User: My target is hemoglobin from Actinomycetota: MSDPTIYEFIGGGDTLRGLAEAHYRRCTTDPVLRQVFGTEPRPEHAVHLADWLGEVFGGPATYTEKHGGHEALLLHHAGKHITEDQRAAFVRAFAEAADEVGVPGDEHLRARLTSYLEWGTAIAKDVSQATPADISSTDPVPKWGWDEKDSPA
My starting design is a 70-residue minibinder: MEEYEEFKKRSPEDQKLIIEALELFIEYMKKTKGEEEARRKYGLFLNYAVYNPEESLRAVIEDLRRRLAQ

Modelled complex:
Amino acid sequence: MSDPTIYEFIGGGDTLRGLAEAHYRRCTTDPVLRQVFGTEPRPEHAVHLADWLGEVFGGPATYTEKHGGHEALLLHHAGKHITEDQRAAFVRAFAEAADEVGVPGDEHLRARLTSYLEWGTAIAKDVSQATPADISSTDPVPKWGWDEKDSPA
Amino acid sequence: MEEYEEFKKRSPEDQKLIIEALELFIEYMKKTKGEEEARRKYGLFLNYAVYNPEESLRAVIEDLRRRLAQ
């Protein structure tokens, strides 16, 4: 019997959808984050974020198959000019959303979620300074497991 | 398809900007990367454009116009 993926451990797609919805509500109400996300909710955002996180944490390859994969994720950040305050607020809001929806408080799980968010948002911040004309990627959606060896360098 | 549904939700003014941005982007990709890459990028850029506000689309159009003029 193999160990569960992070995706399986936290409750799969249903949990991730709830998490993404709670997170997105914070993104559209927090004074720092709404500068990036605006104040009008877009329900597709939470679905796309949930599908992305699912694939990252060992679930189905839904983002690759339906949403344009890694390149599309990077492209969506182009021109947003994300600041460090906005990046950090996004990570904090994610942790708060996880608490709201009852993601297990397991210290190892929470450390791995935070580690991914810090890594992924640092890349998004850097890419946000570019225009669409300069963005290209052939890399797969990153994978993030329980150990450091289960994630990109 | 999701991009088409998002496009239809936008104002007529935004729709014009999305089409202009897409046409310029594809022209630029053909010029710099060739037909195959332009074709590959079409759906990706359309997805980007339908989710972006007017000011972002105008900035992209200006950037592409500058690149094409060089």
């Amino acid at each position: 019997m193999s160990d569960p993926t992070i995706y399986e451990f936290i409750g799969g797609g249903d949990t991730l959808r709830g998490l993404a919805e709670a997170h997105y509500r914070r993104c559209t109400t927090d004074p720092v984050l709404r500068q990036v996300f605006g104040t009008e909710p877009r329900p597709e955002h939470a679905v796309h974020l949930a599908d992305w996180l699912g694939e990252v944490f060992g679930g189905p390859a839904t983002y690759t198959e339906k949403h344009g994969g890694h390149e599309a994720l990077l492209l969506h950040h182009a021109g947003k000019h994300i600041t460090e305050d906005q990046r950090a607020a996004f990570v904090r809001a994610f942790a708060e959303a996880a608490d709201e929806v009852g993601v297990p408080g397991d210290e190892h799980l929470r450390a791995r979620l935070t580690s991914y968010l810090e890594w992924g948002t640092a890349i998004a911040k850097d890419v946000s300074q570019a225009t669409p004309a300069d963005i290209s990627s052939t890399d797969p959606v990153p994978k993030w497991g329980w150990d450091e060896k289960d994630s990109p360098a | 398809m999701e991009e088409y549904e998002e496009f239809k939700k936008r104002s007529p003014e935004d729709q014009k900007l999305i089409i202009e941005a897409l046409e310029l982007f594809i022209e630029y990709m053909k010029k710099t990367k060739g037909e195959e890459e332009a074709r590959r990028k079409y759906g990706l850029f359309l997805n980007y454009a339908v989710y972006n506000p007017e000011e972002s689309l105008r900035a992209v159009i200006e950037d592409l116009r500058r690149r094409l003029a060089q």
How does it sit?

Expert: Every structure and binding outcome here is a computed prediction, not a measurement. Binder helix 3 supplies much of the interface: L44 rests on target E71 and A72, Y48 on target L75 and P132, and N47 hydrogen-bonds to target H76. Binder R40 and K41 form salt bridges with target E71. From neighboring helices, binder F25 and V60 meet target P132, and R67 pairs with target D134. This design is our first reference, the best so far against which each round is judged.

User: Is the E6->V, Y51->F, V60->T variant worth pursuing for binding?

Expert: No, it is predicted to bind worse. V6 removes a negative charge near target E44, and ring 51 shifts from target R42 and E44 to E44 and H48. T60 still meets target P132, but binder F45 no longer does. A hydroxyl may suit that nonpolar patch poorly, though no replacement is isolated.

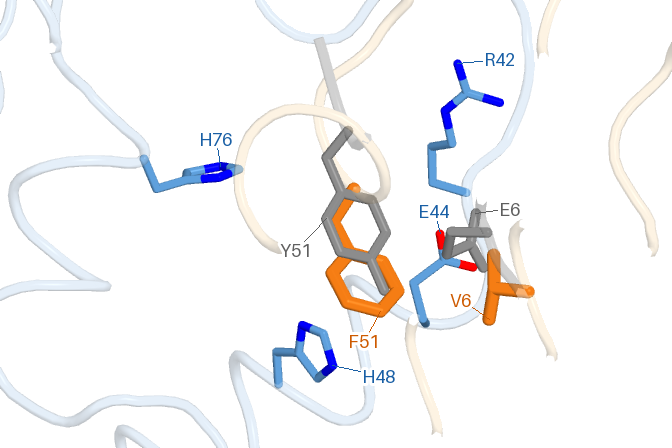
Y51->F and E6->V near target R42, E44 and H48, with old side chains gray, new ones orange and target residues blue. Only one of the repeated predictions is pictured each time, with dashes for its possible hydrogen bonds; the description keeps to bonds found in a majority of the models.

User: If I adopt N52->I and V60->P, are they worth keeping?

Expert: No, predicted binding declines. Like the asparagine, I52 only grazes the target around K80. P60 keeps the contact with target P132, but proline lacks a backbone hydrogen-bond donor and may disturb helix 4.

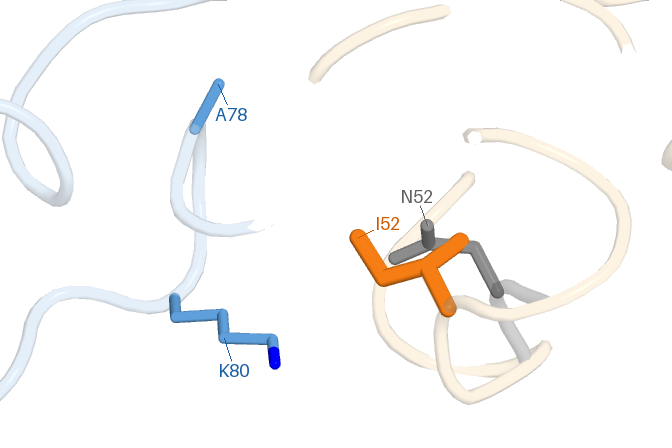
N52->I near target A78 and K80.

User: Tell me whether Y51->F, N52->E and S56->M leave the binder holding the target better or worse than the reference.

Expert: Better, as modelled, so this becomes the reference. Where N52 hardly reaches the target, E52 hydrogen-bonds to target H76 and forms a salt bridge with target K80. F51 lies against target E44 and H48, its backbone bonding to target R42. Neither serine nor methionine at 56 makes lasting contact. The longer, acidic residue 52 is a plausible contributor, but the gain belongs to the set.

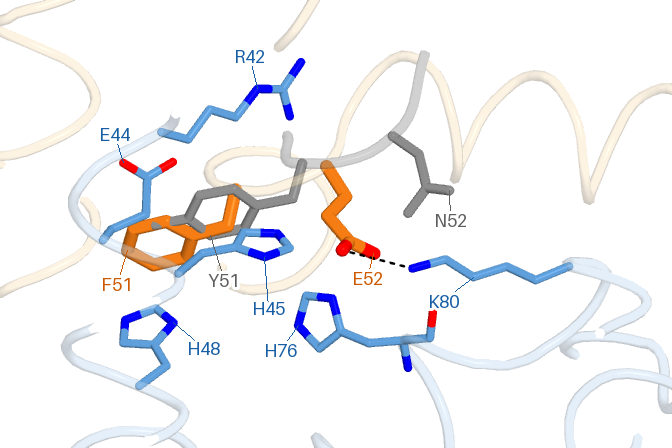
Y51->F and N52->E near target R42, E44, H48, H76 and K80.

User: Would I regret ordering F25->M, K41->H and F51->R?

Expert: Probably; predicted binding is far worse, with no reliable placement on the target. In the reference, F25 covers target P132, K41 pairs with target E71, and F51 meets target E44 and H48. Giving up two aromatic rings and a dependable positive charge may remove too much support.

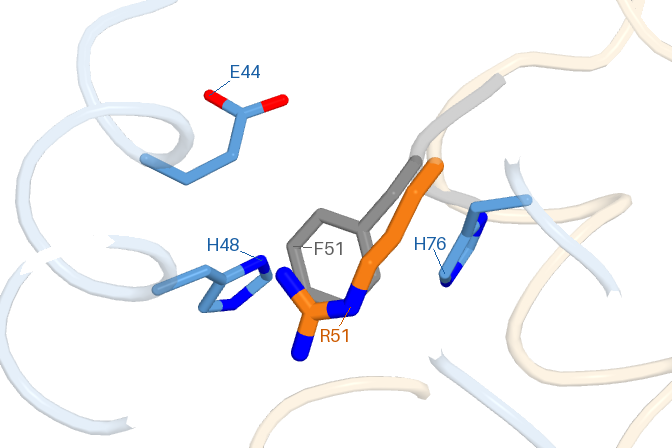
F51->R near target E44, H48 and H76.

User: Does the Y28->F, L44->P, E55->I variant enhance binding?

Expert: No, it sharply reduces predicted binding, and the pose is uncertain. It removes the Y28 hydroxyl, at a position that hydrogen-bonds to target A133, and the E55 charge that pairs with target R42. L44 nestles against target G68, E71 and A72, and proline there probably distorts the main binding helix.

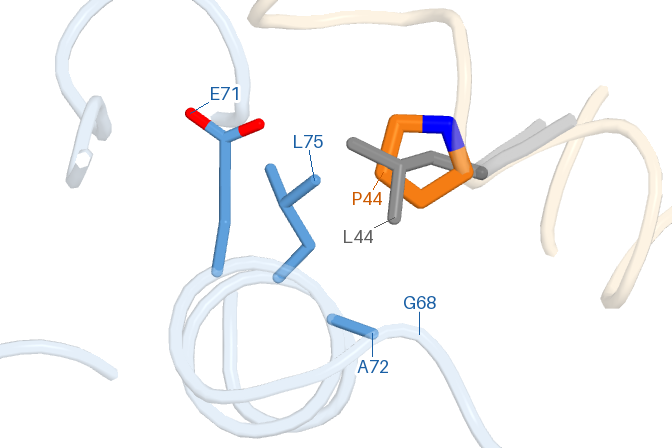
L44->P near target G68, E71, A72 and L75.

User: Is M29->I with P53->D worth pursuing?

Expert: Yes, it is predicted to bind better and becomes the reference. Direct contacts explain little: I29 loses methionine's contact with target A133, and D53 merely brushes target R42. However, binder M56 now settles on target G79 and K80, perhaps because replacing proline lets the preceding loop adjust.

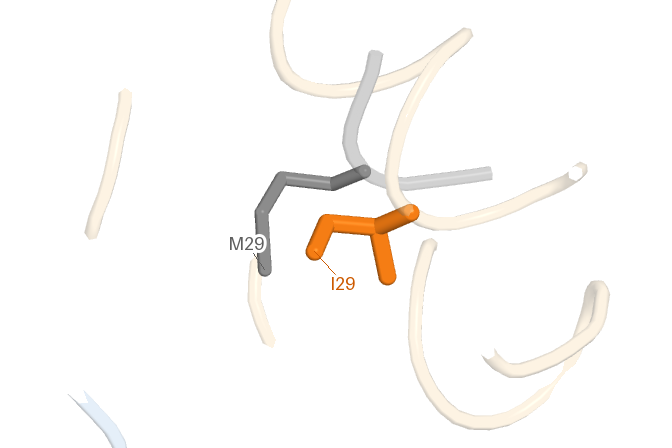
M29->I, with the old binder laid onto the new pose and no target residue close enough to draw.

User: Would L44->F and E52->K be worth keeping?

Expert: No, predicted binding falls steeply, leaving no trustworthy pose. K52 puts a positive charge where glutamate pairs with target K80, inviting repulsion. Phenylalanine may also be too bulky for leucine's place against target E71, A72 and L75.

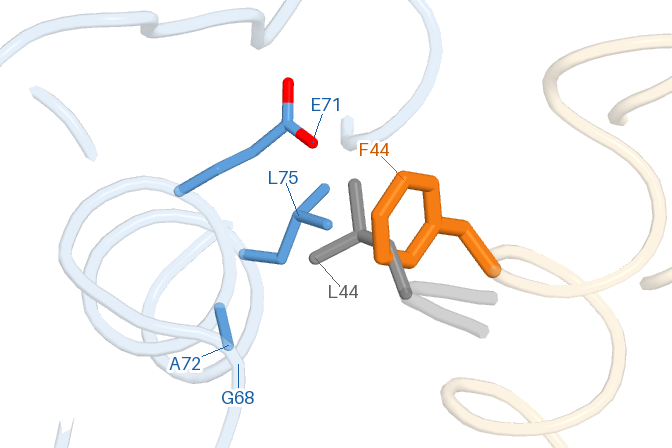
L44->F near target G68, E71, A72 and L75.

User: With E2->H and Y28->P, does the design bind more or less strongly than the reference?

Expert: Far less strongly in the prediction, and the binder shifts. E2 hydrogen-bonds to target H48 and H67, whereas H2 holds no stable contact. P28 scarcely reaches target A133, where tyrosine rests, and may bend helix 2. Binder Y48 also leaves target P132.

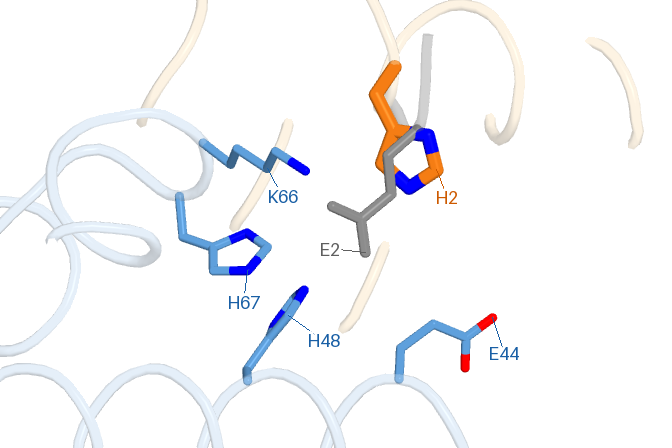
E2->H near target E44, H48, K66 and H67.

User: Is E6->V with F45->V something I'd regret ordering?

Expert: No, it improves predicted binding and becomes the reference. V6 removes the like charge near target E44, while V45 gives up phenylalanine's contact with target L75. Binder F25 now reaches that leucine, E2 rests against target H48, and D53 pairs with target K80. Less repulsion and repacking may both help, although E6->V also appears in the unsuccessful first round, so it guarantees no gain.

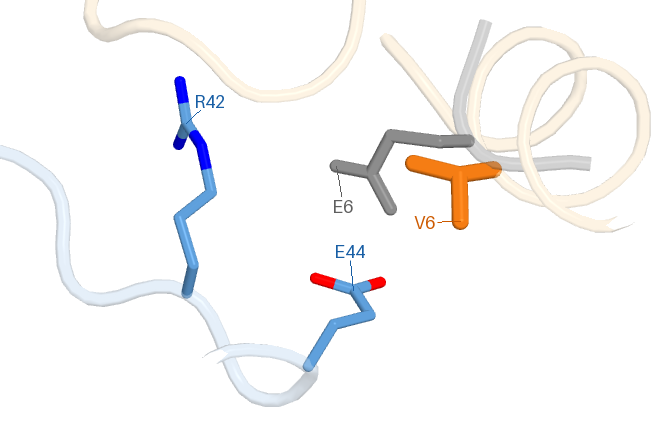
E6->V near target R42 and E44.

User: Does E2->Y with L44->F enhance binding?

Expert: No, computed binding drops greatly, and the binder cannot be placed with confidence. The glutamate that bonds to target H48 is gone, as is the leucine against target E71, A72 and L75. Another loss involving F44 suggests crowding, though again it has a companion replacement.

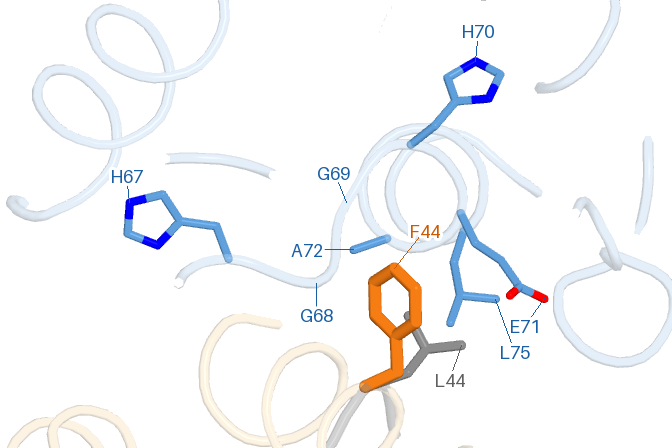
L44->F near target G68, E71, A72 and L75, with the variant laid onto the earlier design's pose.

User: Is the D53->S, M56->E variant worth pursuing?

Expert: No, it is expected to bind worse. S53 loses the salt bridge to target K80. E56 supplies another, but without methionine's packing against target G79 and K80. Relocating the charge apparently fails to repay that loss.

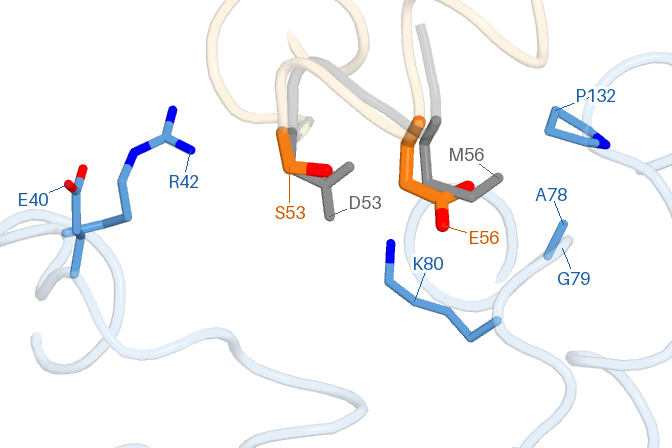
M56->E and D53->S near target R42, G79 and K80.

User: If I adopt E2->Y and K41->R, are they worth keeping?

Expert: No, modelled binding declines severely. Y2 only skims target H48 and H67, losing glutamate's hydrogen bond to H48. R41 keeps the salt bridge with target E71 and adds a hydrogen bond to the backbone of target I135. The visible loss is at position 2, but arginine may carry its own cost.

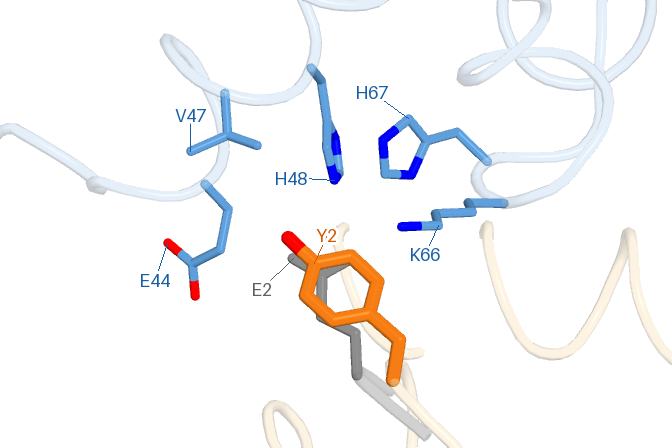
E2->Y near target E44, H48 and H67.

User: Tell me whether F25->Y, L44->Y and E54->T leave the binder with a stronger or weaker hold on the target.

Expert: Far weaker by prediction, with no dependable pose. Y25 adds a hydroxyl where phenylalanine meets nonpolar target L75, P132 and A133. Y44 again puts a large ring in leucine's place. Either seems a likelier cause than losing E54, which only brushes target R42.

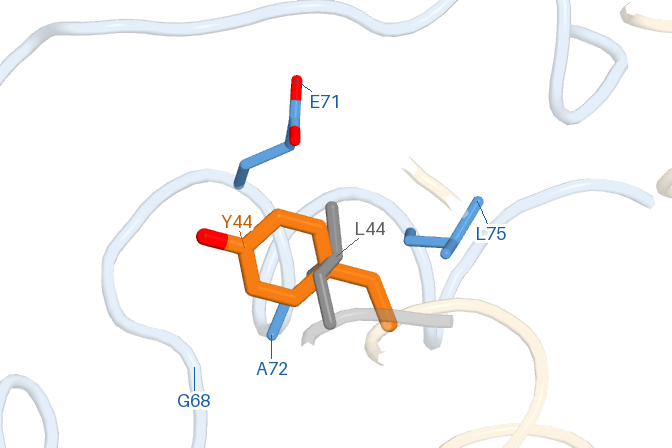
L44->Y near target G68, E71, A72 and L75.

User: Would I regret ordering F25->V and E54->L?

Expert: Probably; predicted binding gets much worse. V25 loses the ring's contacts with target L75, P132 and A133, and L54 finds no steady partner. The binder shifts, separating its E2 from target H48. Valine is probably too short to span that patch.

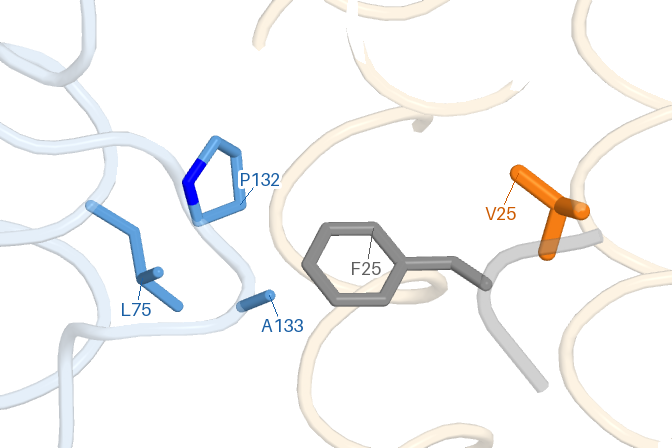
F25->V near target L75, P132 and A133.

User: Does K41->R with F51->Y enhance binding?

Expert: No, it greatly reduces predicted binding. Both residues keep their partners and even add hydrogen bonds, R41 to the backbone of target I135 and Y51 through its own backbone to target R42. Elsewhere, binder D53 loses its salt bridge with target K80, and E2 its packing against target H48. These contacts do not readily explain so large a drop.

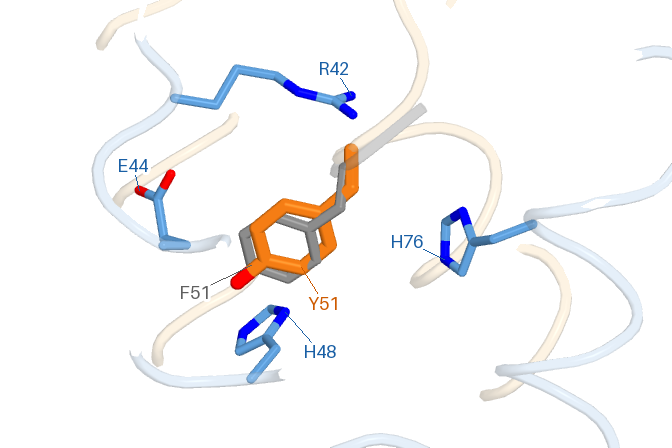
F51->Y near target R42, E44, H48 and H76.

User: Is the K41->N, E52->D variant worth pursuing?

Expert: No, it is predicted to bind far worse. Neutral N41 loses the salt bridge with target E71. D52 still pairs with target K80, but loses glutamate's hydrogen bonds to target H76 and R42. Both side chains are shorter, suggesting that reach matters alongside charge.

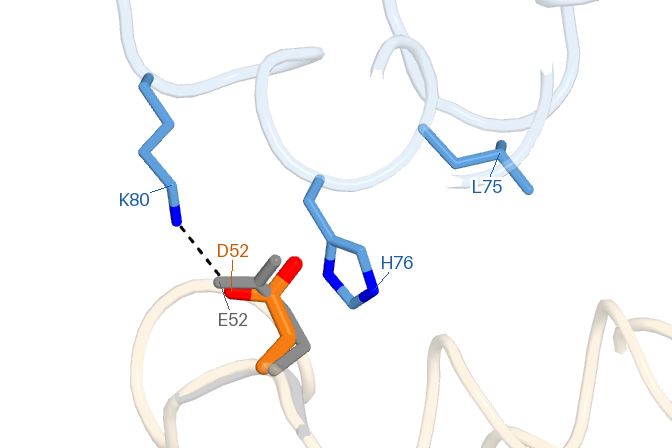
E52->D near target L75, H76 and K80.

User: Would F25->W, N47->Q and E52->Y be worth keeping?

Expert: No, computed binding falls a long way. W25 keeps target L75 and P132 but loses A133. Q47 drops the hydrogen bond to target H76, and Y52 trades its bonds with target R42, H76 and K80 for contact with target P132. Dismantling that polar network probably outweighs the new packing.

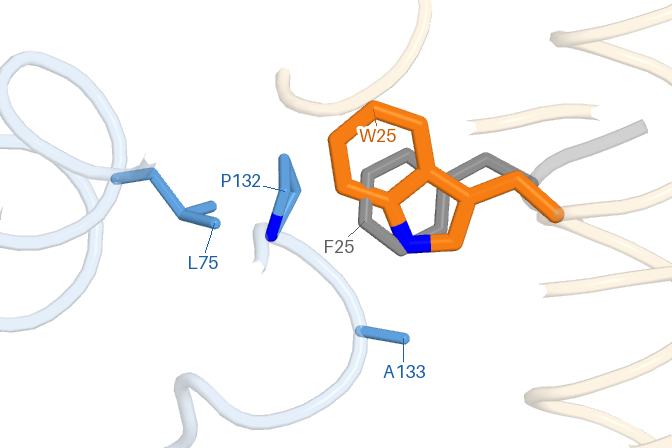
F25->W near target L75, P132 and A133.

User: Which design is best overall, and what does this target want?

Expert: The round nine design, predicted to bind far better than the start, with a confidently modelled interface. It carries E6->V, M29->I, F45->V, Y51->F, N52->E, P53->D and S56->M: MEEYEVFKKRSPEDQKLIIEALELFIEYIKKTKGEEEARRKYGLVLNYAVFEDEEMLRAVIEDLRRRLAQ

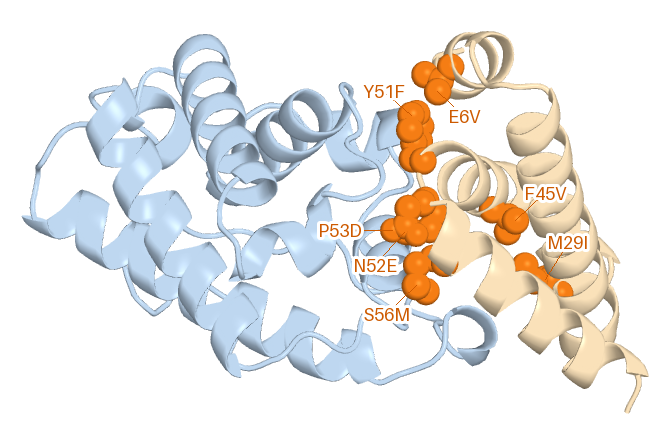
The whole final complex, with the target pale blue, the binder pale orange and side chains that differ from the start as orange spheres.

The predictions favor a closely fitted nonpolar center: binder F25, Y48 and V60 around target P132, with the two rings also covering target L75, and a leucine at 44 against target E71, A72 and L75. Binder F51 extends the packing to target E44 and H48, and M56 to target G79 and K80.

Around that center, they favor polar side chains of matching charge and length. Binder E52 and D53 pair with target K80, N47 and E52 bond to target H76, and E2 bonds to target H48. Binder K41 and R67 meet the acidic target E71 and D134, while a neutral residue at 6 avoids repelling target E44.

Because the replacements come in groups, individual preferences are inferences. On that basis, the predictions argue against prolines in the contacting helices, aromatic rings at 44, a polar residue at 60, shortening or reversing the charge at 52, and replacing binder E2, F25 or K41, even with a close chemical relative.